User: The target is a DUF1569 domain-containing protein from Bacteroidota: MSSIFNDQDKNELLRRIEKVAPSNPAVWGKMNVNQMLSHCSEGLKMTTGALTPRRVLFPINVLGRLLKNKVLGAGEFRRNSPTAPELTITDTRDFEQEKGRLIAAVNELYAKGEAGIKEEIHPFFGKMTQKEWGILNYKHLDHHLRQFGV

The starting nanobody, numbered sequentially along its chain: QVQLVESGGGVVQTGDSLMLSCTVSGHTFDLYIDGWFRQTPRKQREFVAAIDNVGGVAIYGNSVKGRFTVSRDNAKNMVYLRMNSLKPEDTAVYFCAVYDLGFDGGMSIRVYDYWGQGTQVTVSS

A model of the two together, with the target as the first chain:
């Protein structure tokens, strides 16, 4: 499975981010490209523990733990999924600033490596391994890059 | 939008079996969880059972484990609760619930919950 901690996969993601232009239309959803770049940067903060979304409650949390491997092992994520309030971007953003922030965030996470991941708990899936965080971050970026045609 | 209709409630005797049905339609997402809860006048709503959208995983409340079975028939848009070995303590209004689950690329989840109007089950001594 692809992972943000794999050099080839990380470089693939960075090449795709570099192709993003201010005029790229979304293939689905309501975000503009600037909001997508910011949203992806905020998502990386979950992996480092810098952003901790509210956990889901019983019984959903138990089922989330049991469904983790199915969701992480699946192909592309579903389109038009809503996001947690903590990750929702509704204001305007500067394109070059947000693109630069995302590139820097990907490189910083990669440089920390799996061993640098301290967050253990996903709000839905429960306990996560460092490898599983790597897979999840790749899939998240891949999903939103596809959303904008790159 | 999600629409839920429960049926199958009624009056039964201790030891009887009963099956509740819930017709569920209008899911927005491919991942959702269907659940059954029950309510007595003097207690908080109690979790009974839940099942994932393909029927691969089910979980049960401690008071009903071993006696109740949740299942689904996706071709008919139906979720079922089979209740065996019924006791007077099982007397309650039973609610069907749907948790429609939105993933944002897997990093977070938004949960939308929908509830039916309930169906009465009364278990006589």
């Amino acid at each position: 499975m692809s992972s943000i901690f794999n050099d080839q996969d990380k470089n693939e993601l960075l090449r795709r981010i570099e192709k993003v232009a201010p005029s790229n239309p979304a293939v689905w959803g309501k975000m503009n490209v600037n909001q997508m770049l910011s949203h992806c940067s905020e998502g990386l903060k979950m992996t480092t523990g810098a952003l901790t979304p509210r956990r889901v409650l019983f019984p959903i949390n138990v089922l989330g733990r049991l469904l983790k491997n199915k969701v992480l092992g699946a192909g592309e994520f579903r389109r038009n999924s809503p996001t947690a309030p903590e990750l929702t971007i509704t204001d305007t953003r500067d394109f070059e600033q947000e693109k630069g922030r995302l590139i820097a965030a990907v490189n910083e996470l990669y440089a920390k490596g799996e061993a640098g991941i301290k967050e253990e708990i996903h709000p839905f899936f429960g306990k996560m391994t460092q490898k599983e965080w790597g897979i999840l971050n790749y899939k998240h970026l891949d999903h939103h890059l596809r959303q904008f045609g790159v | 939008q999600v629409q839920l209709v429960e049926s199958g409630g009624g009056v039964v005797q201790t030891g009887d079996s009963l099956m509740l049905s819930c017709t569920v339609s209008g899911h927005t997402f491919d991942l959702y969880i269907d659940g059954w809860f029950r309510q007595t006048p003097r207690k908080q709503r109690e979790f009974v059972a839940a099942i994932d959208n393909v029927g691969g995983v089910a979980i049960y409340g401690n008071s009903v484990k071993g006696r109740f079975t949740v299942s689904r028939d996706n071709a008919k848009n139906m979720v079922y609760l089979r209740m065996n070995s019924l006791k007077p303590e099982d007397t309650a209004v039973y609610f069907c619930a749907v948790y429609d689950l939105g993933f944002d690329g897997g990093m977070s989840i938004r949960v939308y919950d929908y509830w039916g109007q309930g169906t009465q089950v009364t278990v006589s001594s």

Advisor: All structures and effects on binding here are computational predictions, not measurements.

User: The first mutant is Gly55Tyr, in CDR2, where glycine makes no steady target contact. What happens?

Advisor: Computed binding goes up sharply, making this the best design so far. Tyr55 lies against the target's Leu67, Lys70 and Val71, and the binder's Val57 also reaches the first two. The ring probably covers a largely nonpolar helix surface that glycine leaves bare.

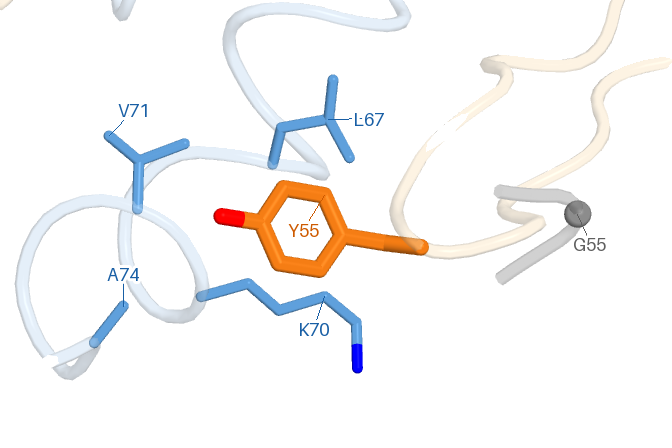
Gly55Tyr beside target Leu67, Lys70 and Val71, with the old residue gray, the new orange and the target blue. These views use one predicted model apiece and draw its polar contacts as dashes; some don't hold up in repeat predictions, and the text doesn't count them.

User: What about Val54Arg next door? The valine rests against the target's Arg78.

Advisor: Computed binding is essentially unchanged, so valine stays. Arg54 still touches Arg78, and any benefit of that contact may be offset by bringing two positive charges together.

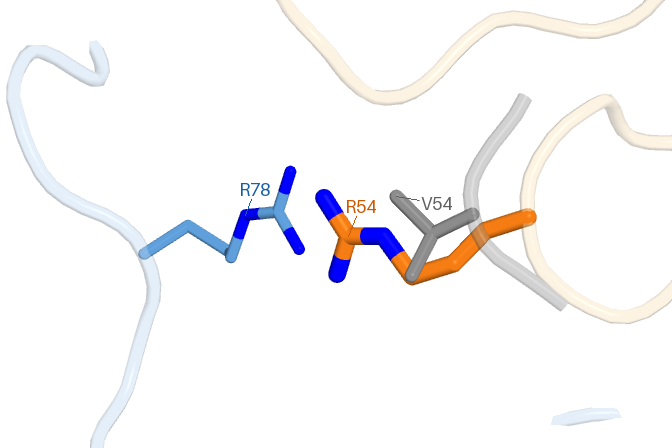
Val54Arg near target Arg78.

User: In CDR3, Tyr99 contacts the target's Pro59 and Ile60. How does Tyr99Pro fare?

Advisor: It is predicted to be damaging and is dropped. Proline keeps Ile60 but loses Pro59, suggesting that a broad ring is needed to span both.

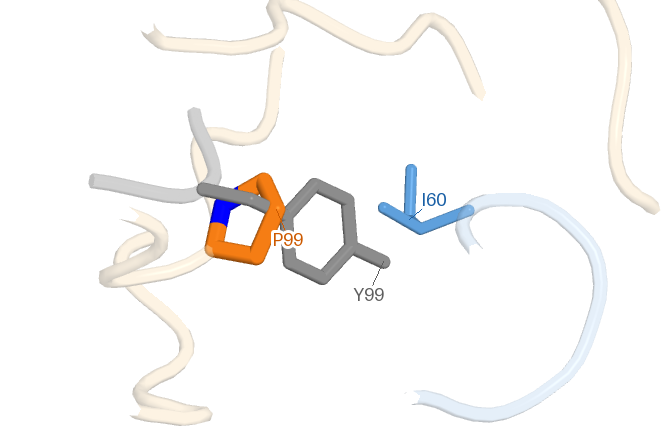
Tyr99Pro beside target Ile60.

User: And Tyr55Leu, replacing the ring that covers target Leu67, Lys70 and Val71?

Advisor: Computed binding goes down, so tyrosine remains. Leucine misses Val71, and the binder's Val57 loses Leu67 and Lys70. Reach seems to matter here as well as hydrophobicity.

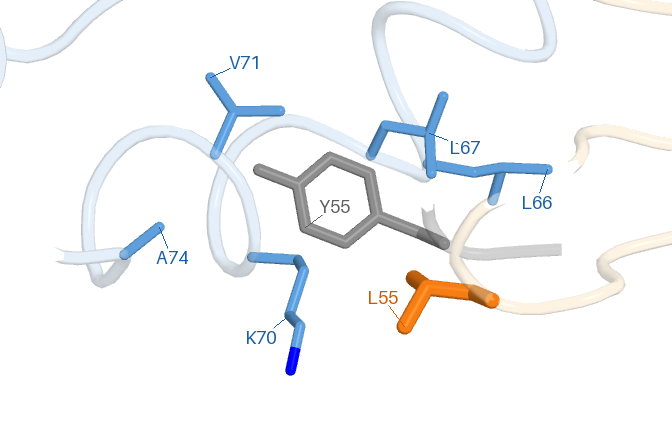
Tyr55Leu near target Leu67, Lys70 and Val71.

User: Ser108 in CDR3 only grazes the target's His39. What does Ser108Gly do?

Advisor: The edit is predicted to be advantageous and is carried forward. Gly108 itself makes little contact, but the binder's Phe103 and Asp104 gain backbone hydrogen bonds with target Pro82, while Asp104 gives up its bond to His39. Glycine's flexibility may let the loop settle better.

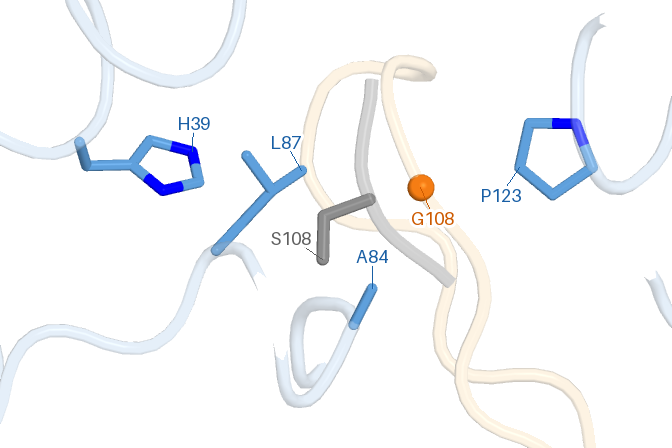
Ser108Gly near target His39, Ala84, Leu87 and Pro123.

User: What if Tyr99Arg replaces the ring over target Pro59 and Ile60?

Advisor: Computed binding drops steeply, and the mutant is discarded. Like proline, arginine retains only Ile60. The binder's Phe37 also loses Pro59, and Phe103 loses its backbone bonds to target Ser81 and Pro82. A charge probably suits this nonpolar patch poorly.

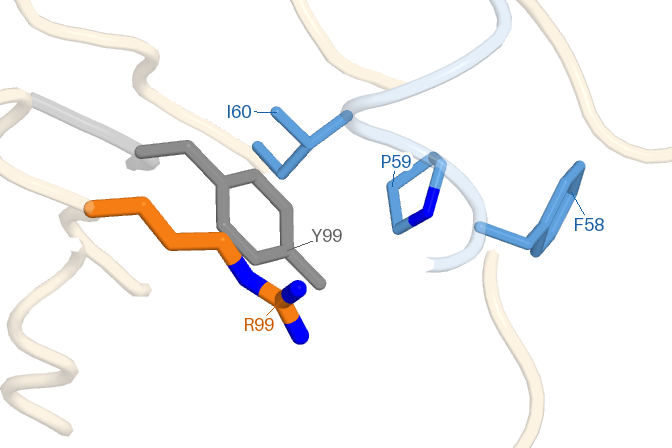
Tyr99Arg beside target Phe58, Pro59 and Ile60.

User: Next is Asp30Leu/Gly105Pro. Asp30 in CDR1 touches target Arg78, while Gly105 in CDR3 brushes Phe77, Leu136, His140 and His143.

Advisor: The pair is predicted to be tolerated, without a gain, and is not kept. Leu30 meets target Ser81, and Pro105 contacts Phe77 and forms a backbone hydrogen bond to His122. The binder's Phe103 again loses its backbone bonds, so gains and losses may cancel.

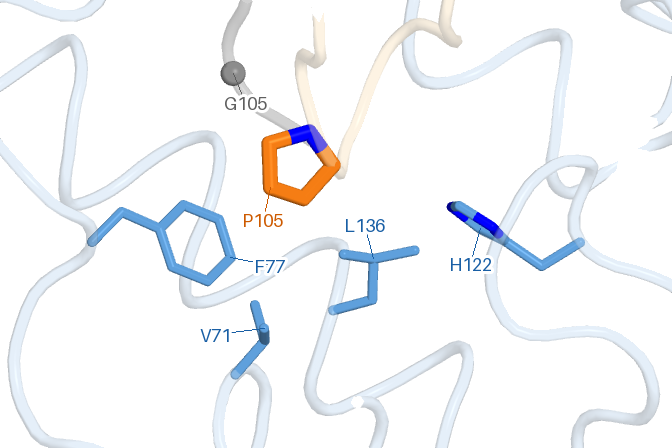
Gly105Pro among target Val71, Phe77, His122 and Leu136.

User: And Asp30Gly alone, removing the side chain that touches target Arg78?

Advisor: Computed binding goes up, giving a new best design so far. Gly30 hardly reaches Arg78 and no contacts appear elsewhere, so the contacts don't explain the gain.

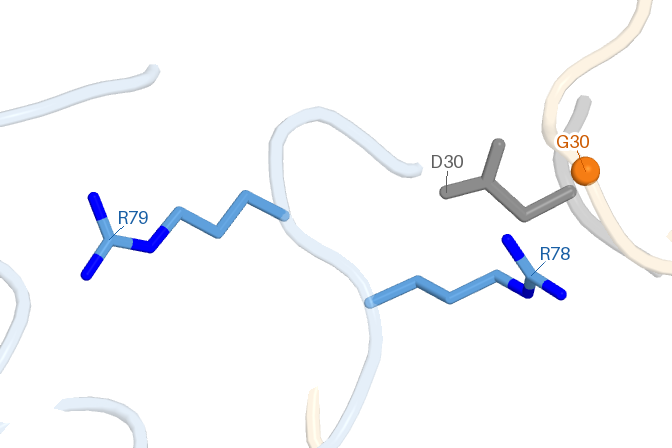
Asp30Gly near target Arg78 and Arg79.

User: How about Leu31Phe/Val54Arg? Both old residues, in CDR1 and CDR2, now just skim the target's Arg78.

Advisor: Together they are predicted to be advantageous, and both are kept. Phe31 bridges target Leu67 and Phe124, and the binder's Phe29 gains a backbone hydrogen bond to Arg78. Arg54 makes little contact. The new ring is the likelier cause, though this mutant cannot separate the edits.

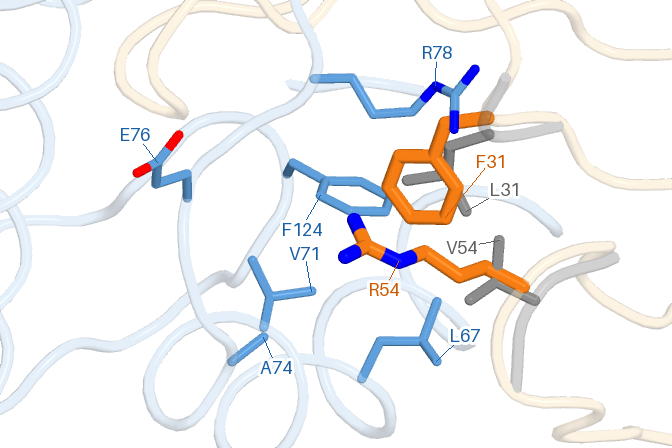
Leu31Phe/Val54Arg near target Leu67, Arg78 and Phe124.

User: Now Phe29Trp/Asp104Glu. Phe29 bonds to target Arg78 and lies on Pro82. Asp104 touches Ser81 and Thr83 and hydrogen-bonds to Pro82 and His143.

Advisor: Computed binding goes down sharply, and the pair is rejected. The binder shifts, leaving Trp29 on target Ser81 and Glu104 with a backbone bond to His144, while the backbone pairing with Pro82 disappears. Either larger side chain could be upsetting a close fit.

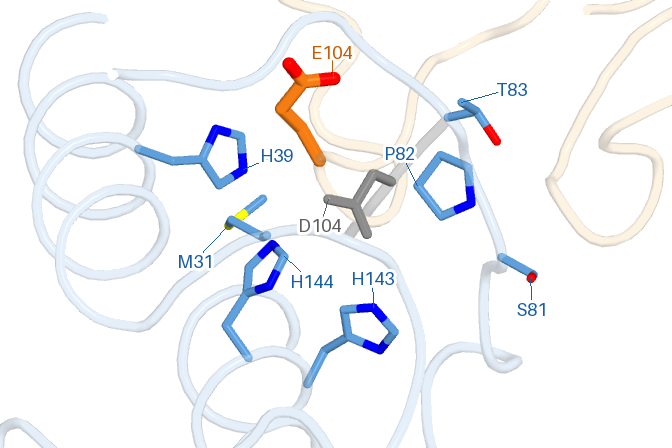
Asp104Glu near target Ser81, Pro82, Thr83, His143 and His144.

User: Tyr112 in CDR3 sits against the target's Pro82. What does Tyr112Phe change?

Advisor: Computed binding holds steady, and tyrosine stays. Phenylalanine makes the same contact, so the hydroxyl appears dispensable.

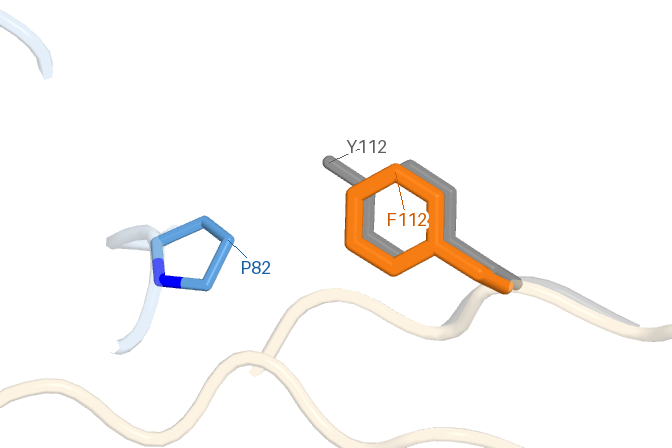
Tyr112Phe against target Pro82.

User: What of Asp52His/Ile109Leu? Asp52 in CDR2 touches target Leu67, and Ile109 in CDR3 touches Val56, Pro123 and Phe124.

Advisor: The combination is predicted to be severely damaging and is dropped. His52 keeps Leu67, but the binder's Phe31 loses it. Leu109 misses Pro123, and CDR3 loses its backbone bonds to target Pro82. Crowding by histidine or leucine's different branching could be responsible.

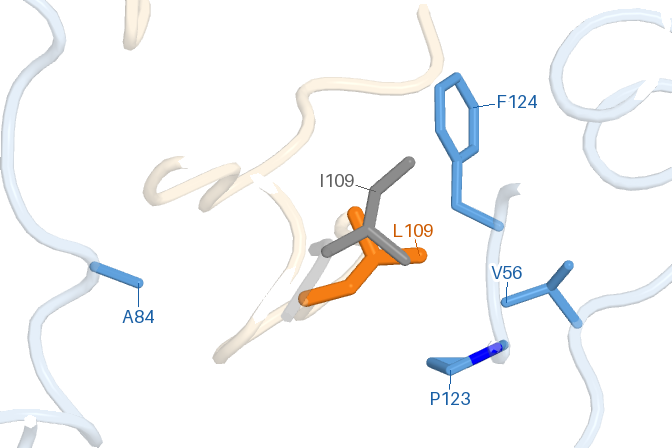
Ile109Leu near target Val56, Pro123 and Phe124.

User: And Ile109Phe alone, at that site against target Val56, Pro123 and Phe124?

Advisor: Computed binding goes down, so isoleucine remains. Phe109 keeps all three contacts, yet the binder's Phe31 loses target Leu67 and Phe124, and Met107 loses Gly43. The bulkier ring probably disturbs the surrounding packing.

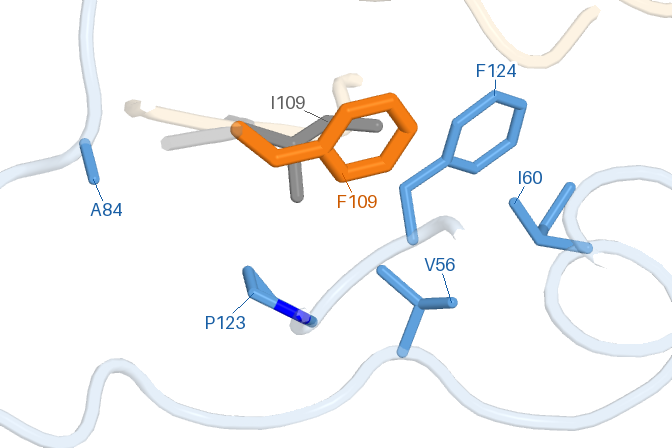
Ile109Phe among target Val56, Ile60, Pro123 and Phe124.

User: Phe103 in CDR3 nestles against target Phe124 and Phe125, with backbone bonds to Ser81 and Pro82. What follows from Phe103Ser?

Advisor: A large fall in computed binding rules it out. The pose shifts, and Ser103 hydrogen-bonds to target His143 instead, while the binder's Phe29 loses its hold on Arg78 and Pro82. The aromatic cluster likely anchors the loop in a way a small polar residue cannot.

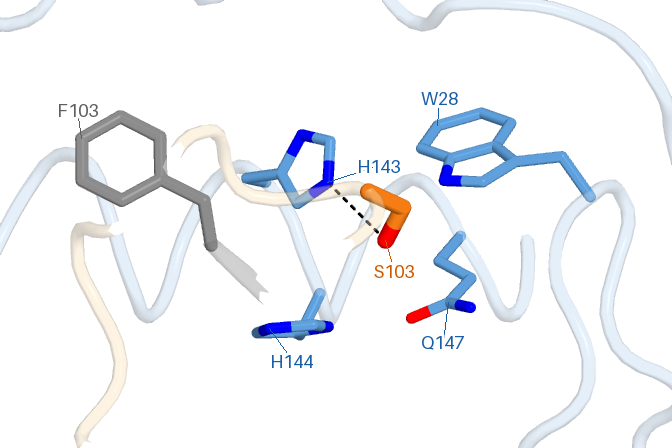
Phe103Ser near target Trp28, His143, His144 and Gln147.

User: Arg110 in CDR3 leans on the target's Pro85. How does Arg110Val compare?

Advisor: It is predicted to be tolerated but no better, so arginine stays. Valine touches both Ala84 and Pro85, suggesting that this contact needs no charge.

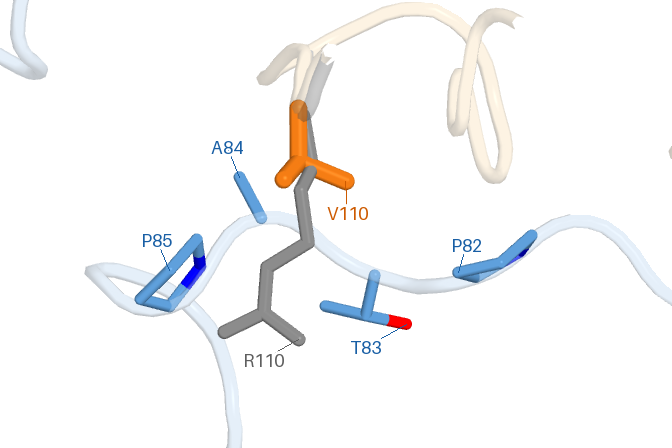
Arg110Val beside target Ala84 and Pro85.

User: Consider Leu101Ser/Gly105His in CDR3. Leu101 contacts target Phe124, and Gly105 lies lightly against Phe77, Leu136, His140 and His143.

Advisor: Computed binding goes far down, and neither edit is kept. The pose shifts and Ser101 has no steady contact, although His105 reaches target Phe77 and hydrogen-bonds to the backbone of Arg78. Lost nonpolar packing, added bulk or both may be the cause.

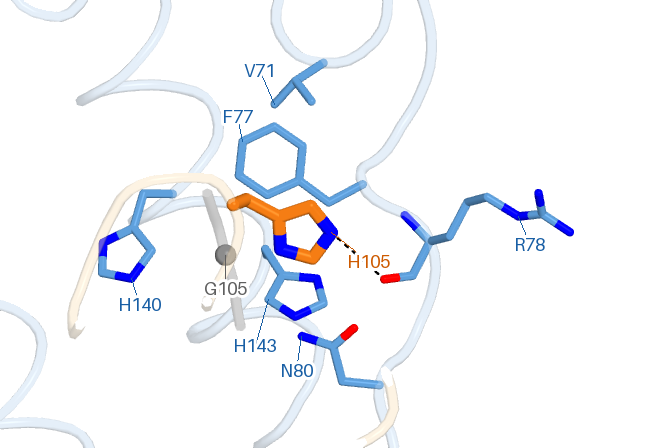
Gly105His near target Phe77, Arg78, His140 and His143.

User: What about reverting with Arg54Val, where the arginine scarcely meets target Arg78?

Advisor: The reversion is predicted to be neutral, so arginine stays. Valine is just as peripheral, and the backbone bond to Arg78 passes from the binder's Phe29 to Gly30. This points to Leu31Phe as the source of the earlier pair's gain.

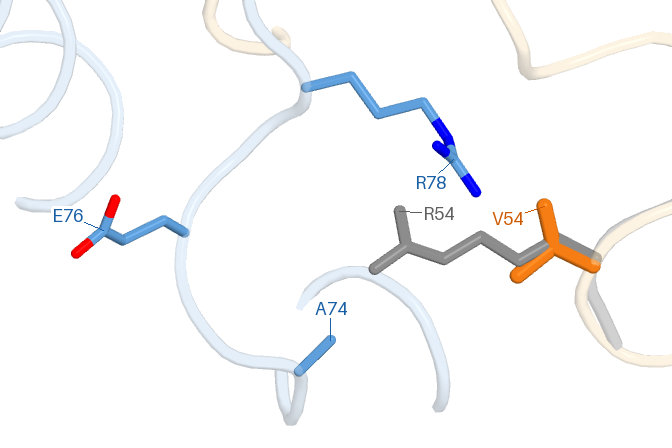
Arg54Val near target Ala74, Glu76 and Arg78.

User: Which design is best overall?

Advisor: It carries Asp30Gly/Leu31Phe/Val54Arg/Gly55Tyr/Ser108Gly, with a confidently modelled interface and far better computed binding than the start.

Its sequence is: QVQLVESGGGVVQTGDSLMLSCTVSGHTFGFYIDGWFRQTPRKQREFVAAIDNRYGVAIYGNSVKGRFTVSRDNAKNMVYLRMNSLKPEDTAVYFCAVYDLGFDGGMGIRVYDYWGQGTQVTVSS

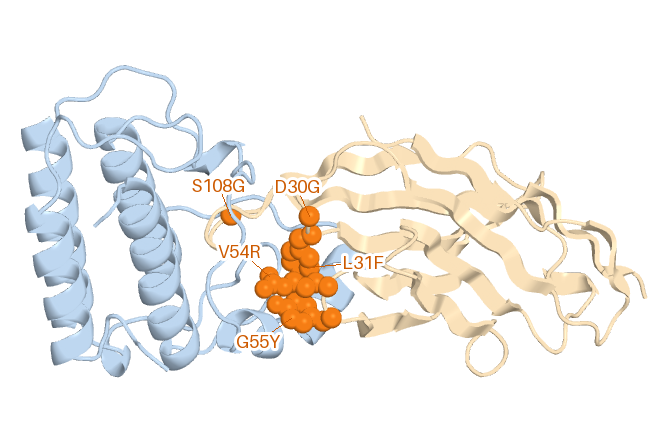
The final complex, with the target pale blue, the binder pale orange and the changed side chains as orange spheres.

User: What does this target want from a binder?

Advisor: The predictions favor aromatic rings on its nonpolar patches: the binder's Tyr55 over target Leu67, Lys70 and Val71, Tyr99 over Pro59 and Ile60, Phe103 against Phe124 and Phe125, and Phe31 between Leu67 and Phe124. They also favor isoleucine at binder position 109 and glycine at 30 and 108, with CDR3 backbone bonds to target Ser81 and Pro82. The binder's Met107 contacts target Met46, Leu136 and His140, but no mutant tests it.

Binder positions 54, 110 and 112 accept the substitutions tried. The predictions argue against a smaller residue at 55, proline or arginine at 99, a small polar residue at 103 and extra bulk at 109. Phe29, Asp52, Leu101, Asp104 and Gly105 are best left alone for now, since each is changed in a pair predicted to be very damaging, though their individual roles remain unresolved.